User: A tyrosine on a helix marks the site where this nanobody is modelled against its target, a PPOX class F420-dependent oxidoreductase from Actinomycetes.

The target sequence: MRSRERFVAEPCAILGSIDHVSGGPHQVPVTFVVLERDGADHLYVPLDHKPKTSPNLKRFRNIRAHPTVSLLVNHYDPDWNHLWWAKADGSAVVTEADELPADLAEAFAAKYSQYVQLTPAGVVIDVTVTRWSGWSFTEL

The starting nanobody: QVQLVESGGALVQPGGSLRLSCAASGFTYPIFAVRWYRQAPGKEREWVAGMFVASGSASYEDSVKGRFTISRDDARNTVYLQMNSLKPEDTAVYYCNVWATKDYWGQGTQVTVSS

Predicted starting complex, target first:
Amino acid sequence: MRSRERFVAEPCAILGSIDHVSGGPHQVPVTFVVLERDGADHLYVPLDHKPKTSPNLKRFRNIRAHPTVSLLVNHYDPDWNHLWWAKADGSAVVTEADELPADLAEAFAAKYSQYVQLTPAGVVIDVTVTRWSGWSFTEL
Amino acid sequence: QVQLVESGGALVQPGGSLRLSCAASGFTYPIFAVRWYRQAPGKEREWVAGMFVASGSASYEDSVKGRFTISRDDARNTVYLQMNSLKPEDTAVYYCNVWATKDYWGQGTQVTVSS
């Protein structure tokens, strides 16, 4: 699936959730990894390491109240023949543990060089991906 | 049970060299990264050097690049920090850190660079 391949290759995605207070859209940029578990793709979003975590708290509260999420990656290029986007739709849970499972920790270490300095926390958003979709200007 | 034991901290003159060791034992899980941090009096602990175990890729804080080298001896399960061209501002307690299931820390070893 080309949409999945393009999505997984990107370092950053926009996470969309339902605002638990207003019912409107909420969007934040996230890092992530994708692992296959029990025949389904799972997309894992780690806890943000920034000093203030107010946006992190809201995304967790949103997902706990409304598990439906969408994640988007896109590519803009001045040559519009190279435009594309990819999207993951799914259902999310917030998993809170003292530490990450070993395979997930290995995936984060392989994808993000900043983990050479910092250990990711055991709190993640676990998205069960129910649909991959996408578009490209030139059919790929 | 997991243990990290640093050794090799000493008093050295500016321009000198020192090698720190961190002996790791009791790990029954994969180790993903090994690191060195330091903390000078009255300052926050700062990252100095780190290495991903699987790839062997090493990285350094800018102020120590070219002077410090992190390395690992898999057979002895020991992490090293070779410190050359030492400066008074390198004076700190140095801590070994290992990322496995979580962060594991040693007790620290004092490095003092002074005339």

How do the two meet?

Reply: That tyrosine is target Y115, with numbering sequential along each chain rather than by an antibody scheme. All structures and binding outcomes here are computed predictions, not measurements.

Binder F52 in CDR2 and W99 in CDR3 both rest against Y115, while F32 in CDR1 covers target A102, A105 and E106. Binder R35, also in CDR1, hydrogen-bonds to target T119 and the backbone of Y115, V116 and L118. Framework Y37 and W47 hold target Q117, and in CDR3, K102 meets target E99 and D103 bonds to T119. This design is the first reference, meaning the best so far.

User: What happens with F52L, S57L and W99F?

Reply: Predicted affinity falls sharply. In the reference, F52 and W99 share target A109 and Y115, while S57 in CDR2 has no steady partner. Shrinking both aromatics may remove too much nonpolar surface, but the variant has no reliable pose to confirm that.

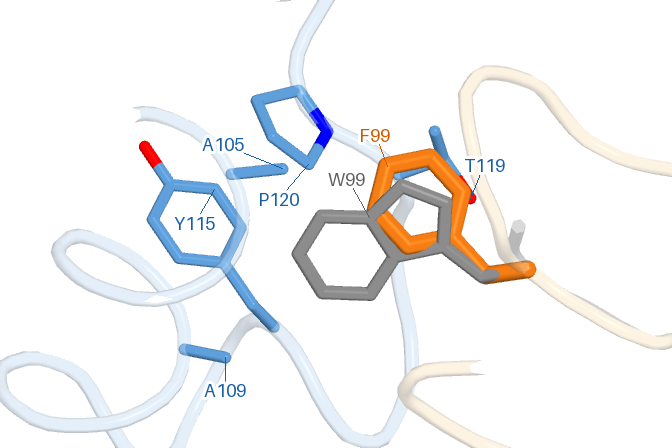
W99F is overlaid on the reference pose, with the old side chain gray, the new one orange, and target residues including A109, Y115 and P120 blue. Here and below, any dashes link polar atoms that lie close in one sampled model; a bond that most other predictions lack is treated as absent in the text.

User: How about F32Y, R35H and F52W?

Reply: This variant is predicted to weaken binding greatly. Histidine probably cannot reach the target backbone that R35 bonds to, and both phenylalanines grow bulkier where they already touch target helices. The new contacts are uncertain, so no single change takes the blame.

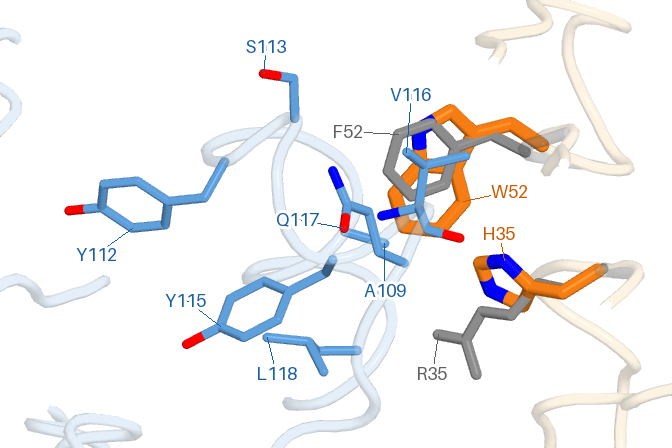
F52W and R35H are laid onto the reference pose near target S113, Y115, V116 and L118.

User: And R35K with F52I?

Reply: The pair is predicted to impair binding severely, and no dependable pose emerges. Lysine keeps the charge but lacks arginine's broad, flat array of hydrogen-bond donors, which may matter along the target backbone. Isoleucine also replaces the ring lying against target A109, S113, Y115 and V116.

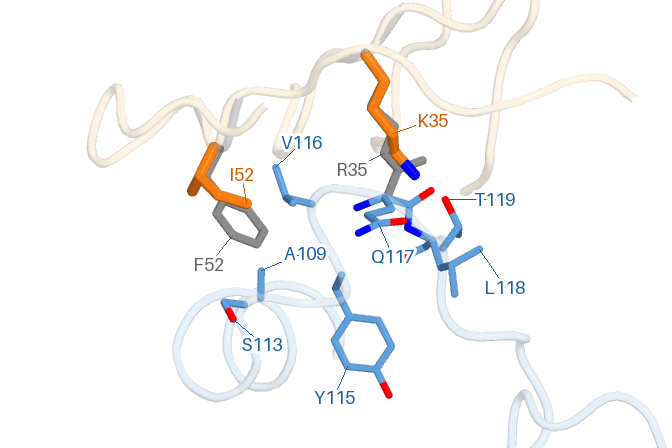
R35K and F52I are superimposed on the reference pose beside target Y115, V116, L118 and T119.

User: What do F32Y, M51W and F52W do together?

Reply: They are predicted to diminish binding greatly. M51 in CDR2 only grazes target V116, whereas F32 and F52 already sit against the helices. All three side chains grow, so crowding is plausible, though the variant cannot be placed with confidence.

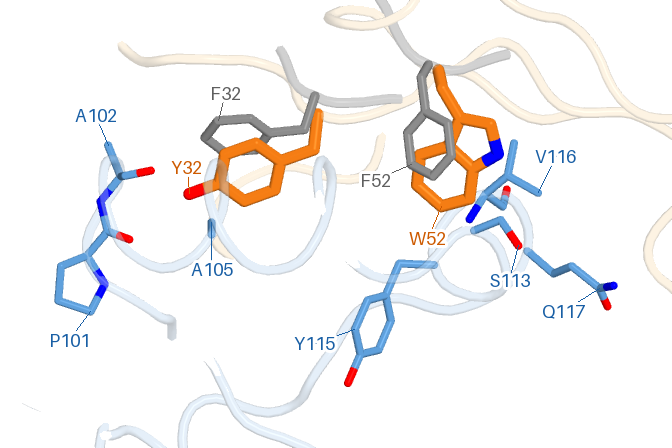
F32Y and F52W appear on the reference pose with target A102, A105, Y115 and V116.

User: What about W99Y, A100S and T101S, all in CDR3?

Reply: Predicted affinity falls steeply. Binder A100 has no steady contact and T101 only brushes target E99 and L100, but W99 spans target A105, A109, Y115, T119 and P120. A smaller, more polar ring may cover that patch poorly, although the new arrangement is unresolved.

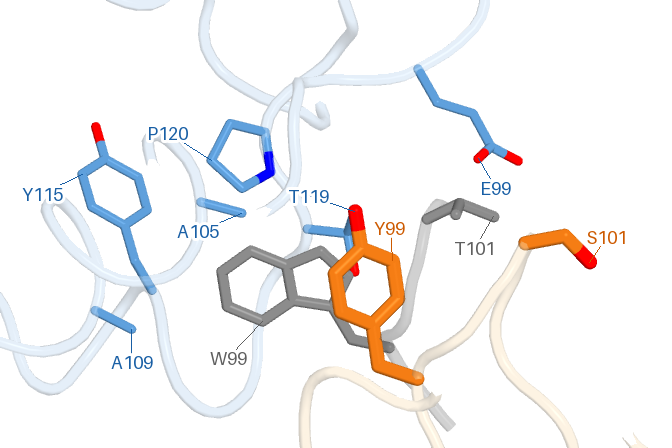
W99Y and T101S are shown with target E99, A105, Y115 and P120.

User: Suppose the changes are G50W, W99M and T101G?

Reply: That set is predicted to weaken binding heavily, leaving no trustworthy pose. G50 in CDR2 lies just within reach of target V116, where tryptophan may not fit. Methionine gives up the broad ring against target Y115, and glycine could loosen CDR3.

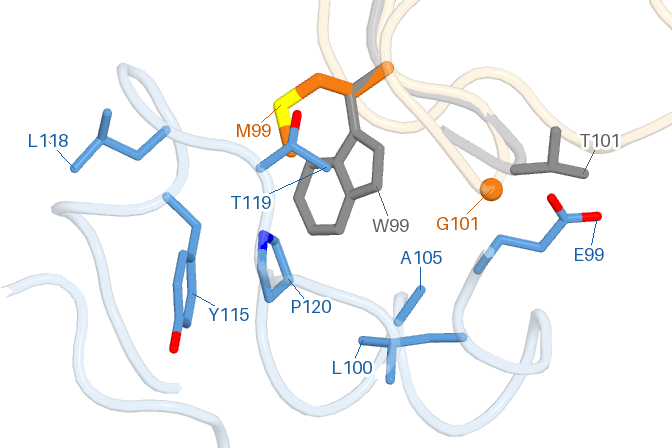
W99M and T101G are mapped onto the reference pose near target E99, L100, Y115 and P120.

User: How does P30N with G50N fare?

Reply: It is predicted to impair binding greatly. P30 in CDR1 makes no lasting contact and G50 hardly meets target V116, so the old contacts explain little, and the new ones are unknown. Position 50 may lack room for a side chain.

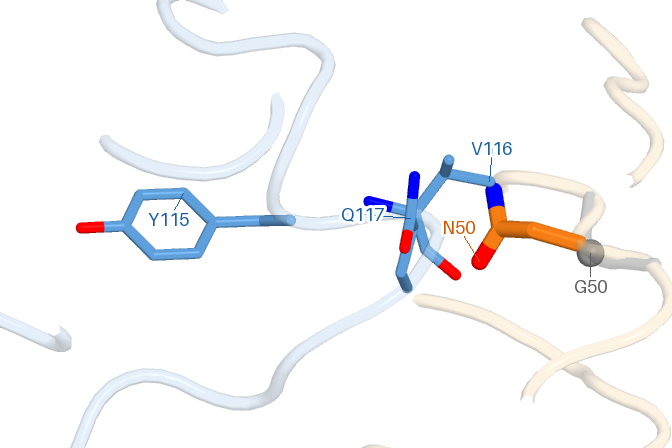
G50N is set on the reference pose beside target Y115, V116 and Q117.

User: And T101S with D103Q?

Reply: Predicted affinity falls a long way. Binder D103 both touches and hydrogen-bonds to target T119, while T101 is peripheral. The longer, neutral glutamine might lose that bond, but without a settled pose this remains an inference.

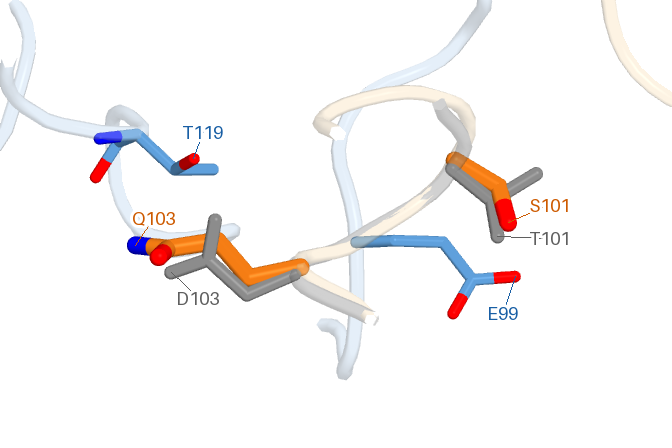
T101S and D103Q are overlaid on the reference pose with target E99 and T119.

User: What comes of P30S and F52L?

Reply: This pair is predicted to strengthen binding, and the variant becomes the reference. L52 keeps the contacts with target S113, Y115 and V116 but gives up A109. S30, like the proline, has no steady partner.

The contacts alone do not explain the gain. Leucine may fit the helix more comfortably, or serine may relax CDR1. Since F52L also appears in the first variant, the loss there probably involves S57L or W99F.

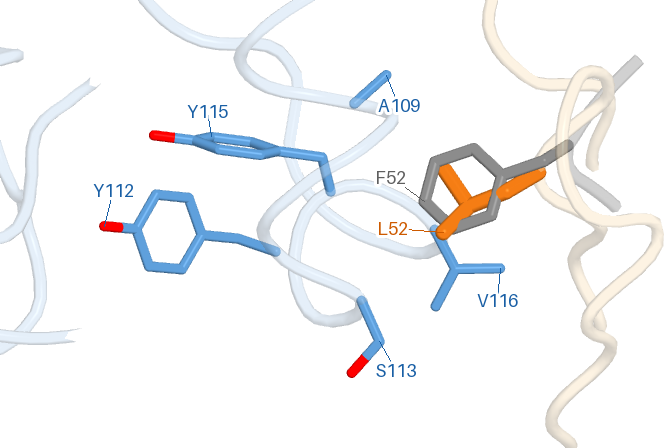
F52L is shown among target A109, Y112, S113, Y115 and V116.

User: From there, what do L52F and W99Y do?

Reply: They are predicted to diminish binding sharply, with no reliable placement. Position 52 regains its original ring in place of the leucine against target S113, Y115 and V116. Because the starting design accommodates that ring, losing tryptophan's reach from target A105 to P120 seems the likelier cause.

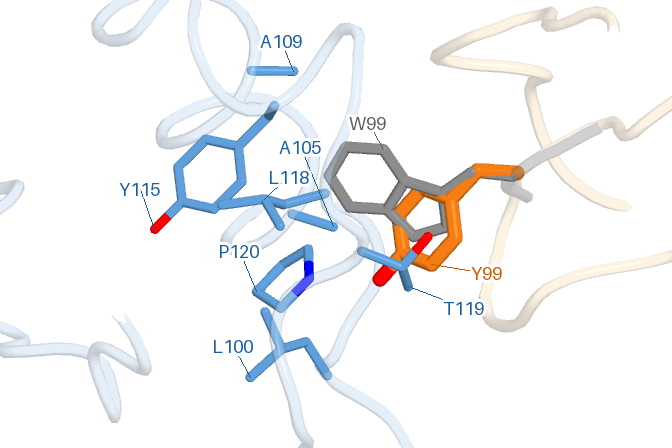
W99Y is laid onto the reference pose near target A105, A109, Y115 and P120.

User: How about R35A, M51P and L52N?

Reply: Predicted affinity falls drastically. Alanine cannot make R35's side-chain hydrogen bonds, proline may distort CDR2 near target V116, and asparagine puts a polar group where leucine meets target Y115. Any of these could contribute, and the resulting contacts are unclear.

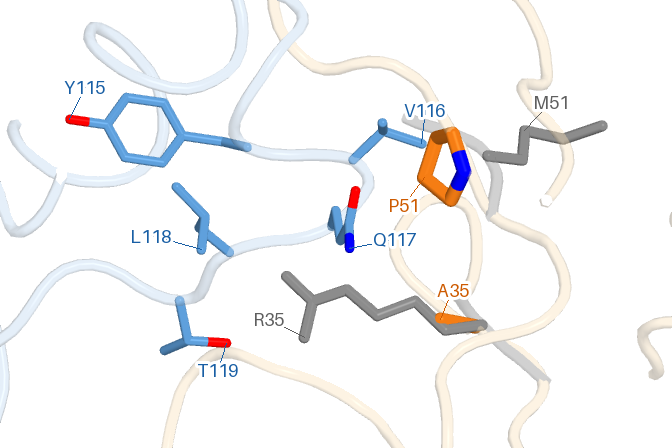
R35A and M51P are placed on the reference pose beside target Y115, V116, L118 and T119.

User: What is the result of F32H, L52F and T101V?

Reply: The combination is predicted to weaken binding severely and yields no convincing pose. Histidine is more polar than F32 and may suit target A102 and A105 less well. The variant also undoes the leucine at 52 and alters a marginal contact with target E99, so the causes are entangled.

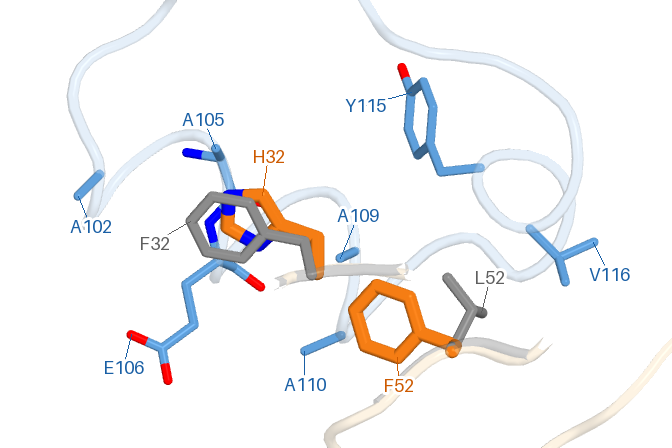
L52F and F32H are superimposed on the reference pose with target A102, A105, E106, Y115 and V116.

User: And A33V with R35G?

Reply: These are predicted to impair binding heavily. A33 in CDR1 only skims target Y115, and valine adds bulk there. Glycine removes the whole side chain that bonds to target Y115, V116, L118 and T119, which is probably the greater cost, though the variant's position is uncertain.

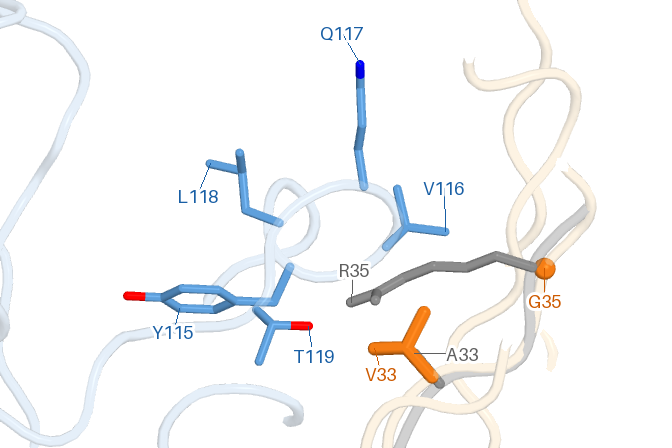
R35G and A33V appear on the reference pose along target Y115 through T119.

User: What about F32L, S57V and T101L?

Reply: This variant is predicted to boost binding, and all three changes pass into the new reference. L32 stays against target A105 and E106 but leaves A102. V57, like the serine before it, only grazes target V116. L101 now rests against target E99, which threonine scarcely reaches, perhaps by lying along the glutamate's nonpolar stem.

Elsewhere, binder S59 gains contact with target V116, and K102 recovers the contact with target E99 seen in the starting design. That suggests a better overall seating, but no change is isolated as its source.

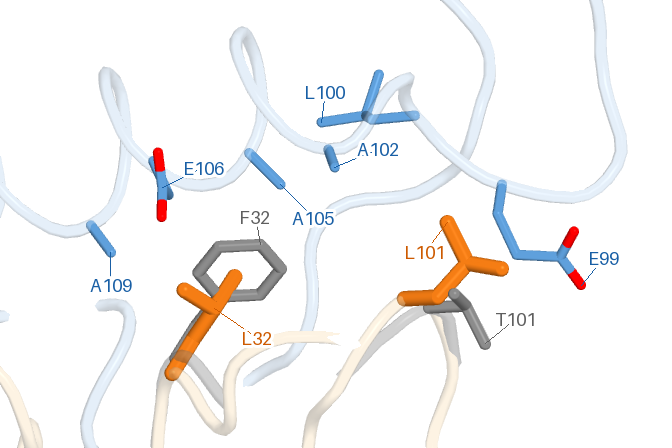
F32L and T101L are shown with target E99, A102, A105 and E106.

User: What happens with Y29K, R35K and L52P?

Reply: Predicted affinity falls far below the reference, and the pose is doubtful. Y29 in CDR1 has only a glancing contact with target A102. More likely, lysine at 35 cannot reproduce arginine's hydrogen bonds, or proline at 52 bends CDR2 and sacrifices leucine's fit against target Y115 and V116.

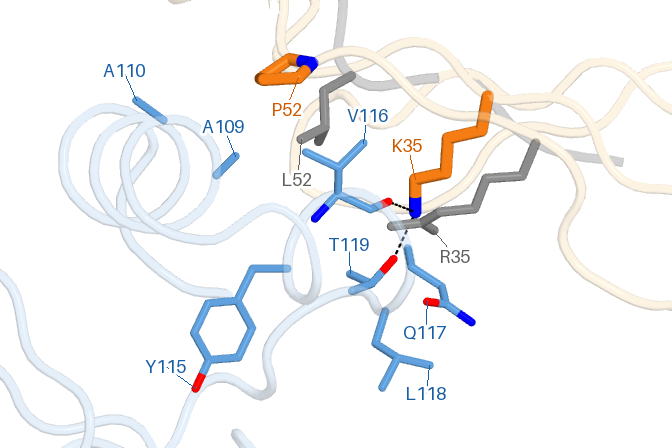
R35K and L52P are shown near target A109, Y115, V116 and L118.

User: How do L32P, G50A and L101M fare?

Reply: Together they are predicted to diminish binding greatly. Proline may reshape CDR1 where L32 meets target A105 and E106, alanine adds bulk near target V116, and methionine replaces the leucine against target E99. No dependable pose is available to separate these effects.

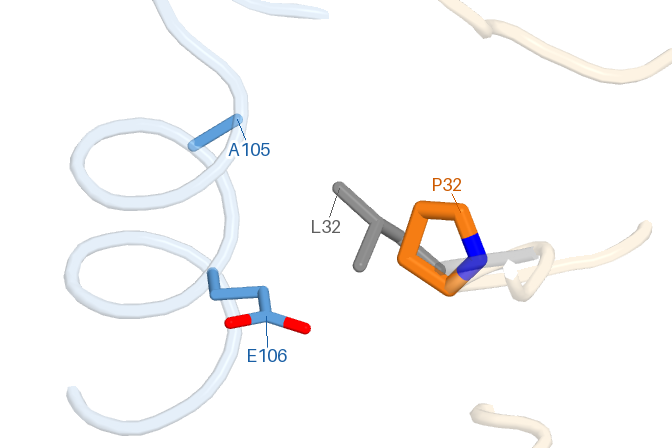
L32P is overlaid on the reference pose beside target A105 and E106.

User: Which design is best overall, and what does this target want from a binder?

Reply: The best carries P30S, F32L, F52L, S57V and T101L. It is predicted to improve binding greatly over the start, and its interface is modelled with confidence.

Its sequence: QVQLVESGGALVQPGGSLRLSCAASGFTYSILAVRWYRQAPGKEREWVAGMLVASGVASYEDSVKGRFTISRDDARNTVYLQMNSLKPEDTAVYYCNVWALKDYWGQGTQVTVSS

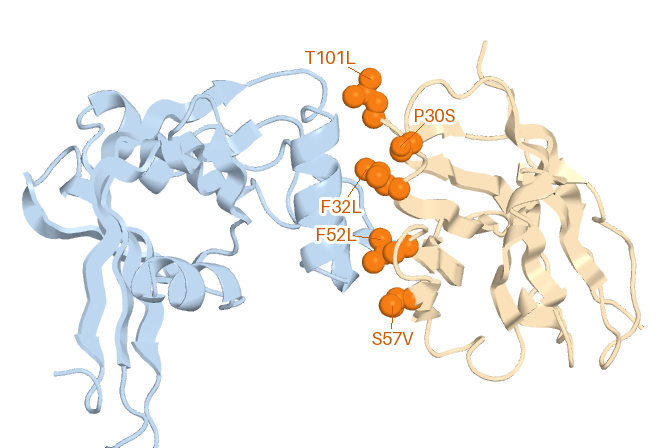
The whole final complex shows the target in pale blue and the binder in pale orange, with side chains that differ from the start as orange spheres.

The predictions favor a polar anchor beside a broad aromatic surface: arginine at binder 35, bonding to the target backbone at Y115, V116 and L118, and tryptophan at 99, covering the patch around target A109, Y115 and P120. Aspartate at 103 adds a bond to target T119. Framework Y37 and W47 hold target Q117, though no variant tests them.

Around that core, they favor medium-sized nonpolar side chains, with leucine at 32 against target A105 and E106, at 52 against S113, Y115 and V116, and at 101 against E99. Binder S59 and K102 supply further contacts.

They disfavor variants that replace R35, W99 or D103, add a side chain at G50, put larger or more polar residues at 32 or 52, or introduce proline at 32, 51 or 52. Each of those changes comes with others, so these cautions are firmer for the combinations than for any single substitution.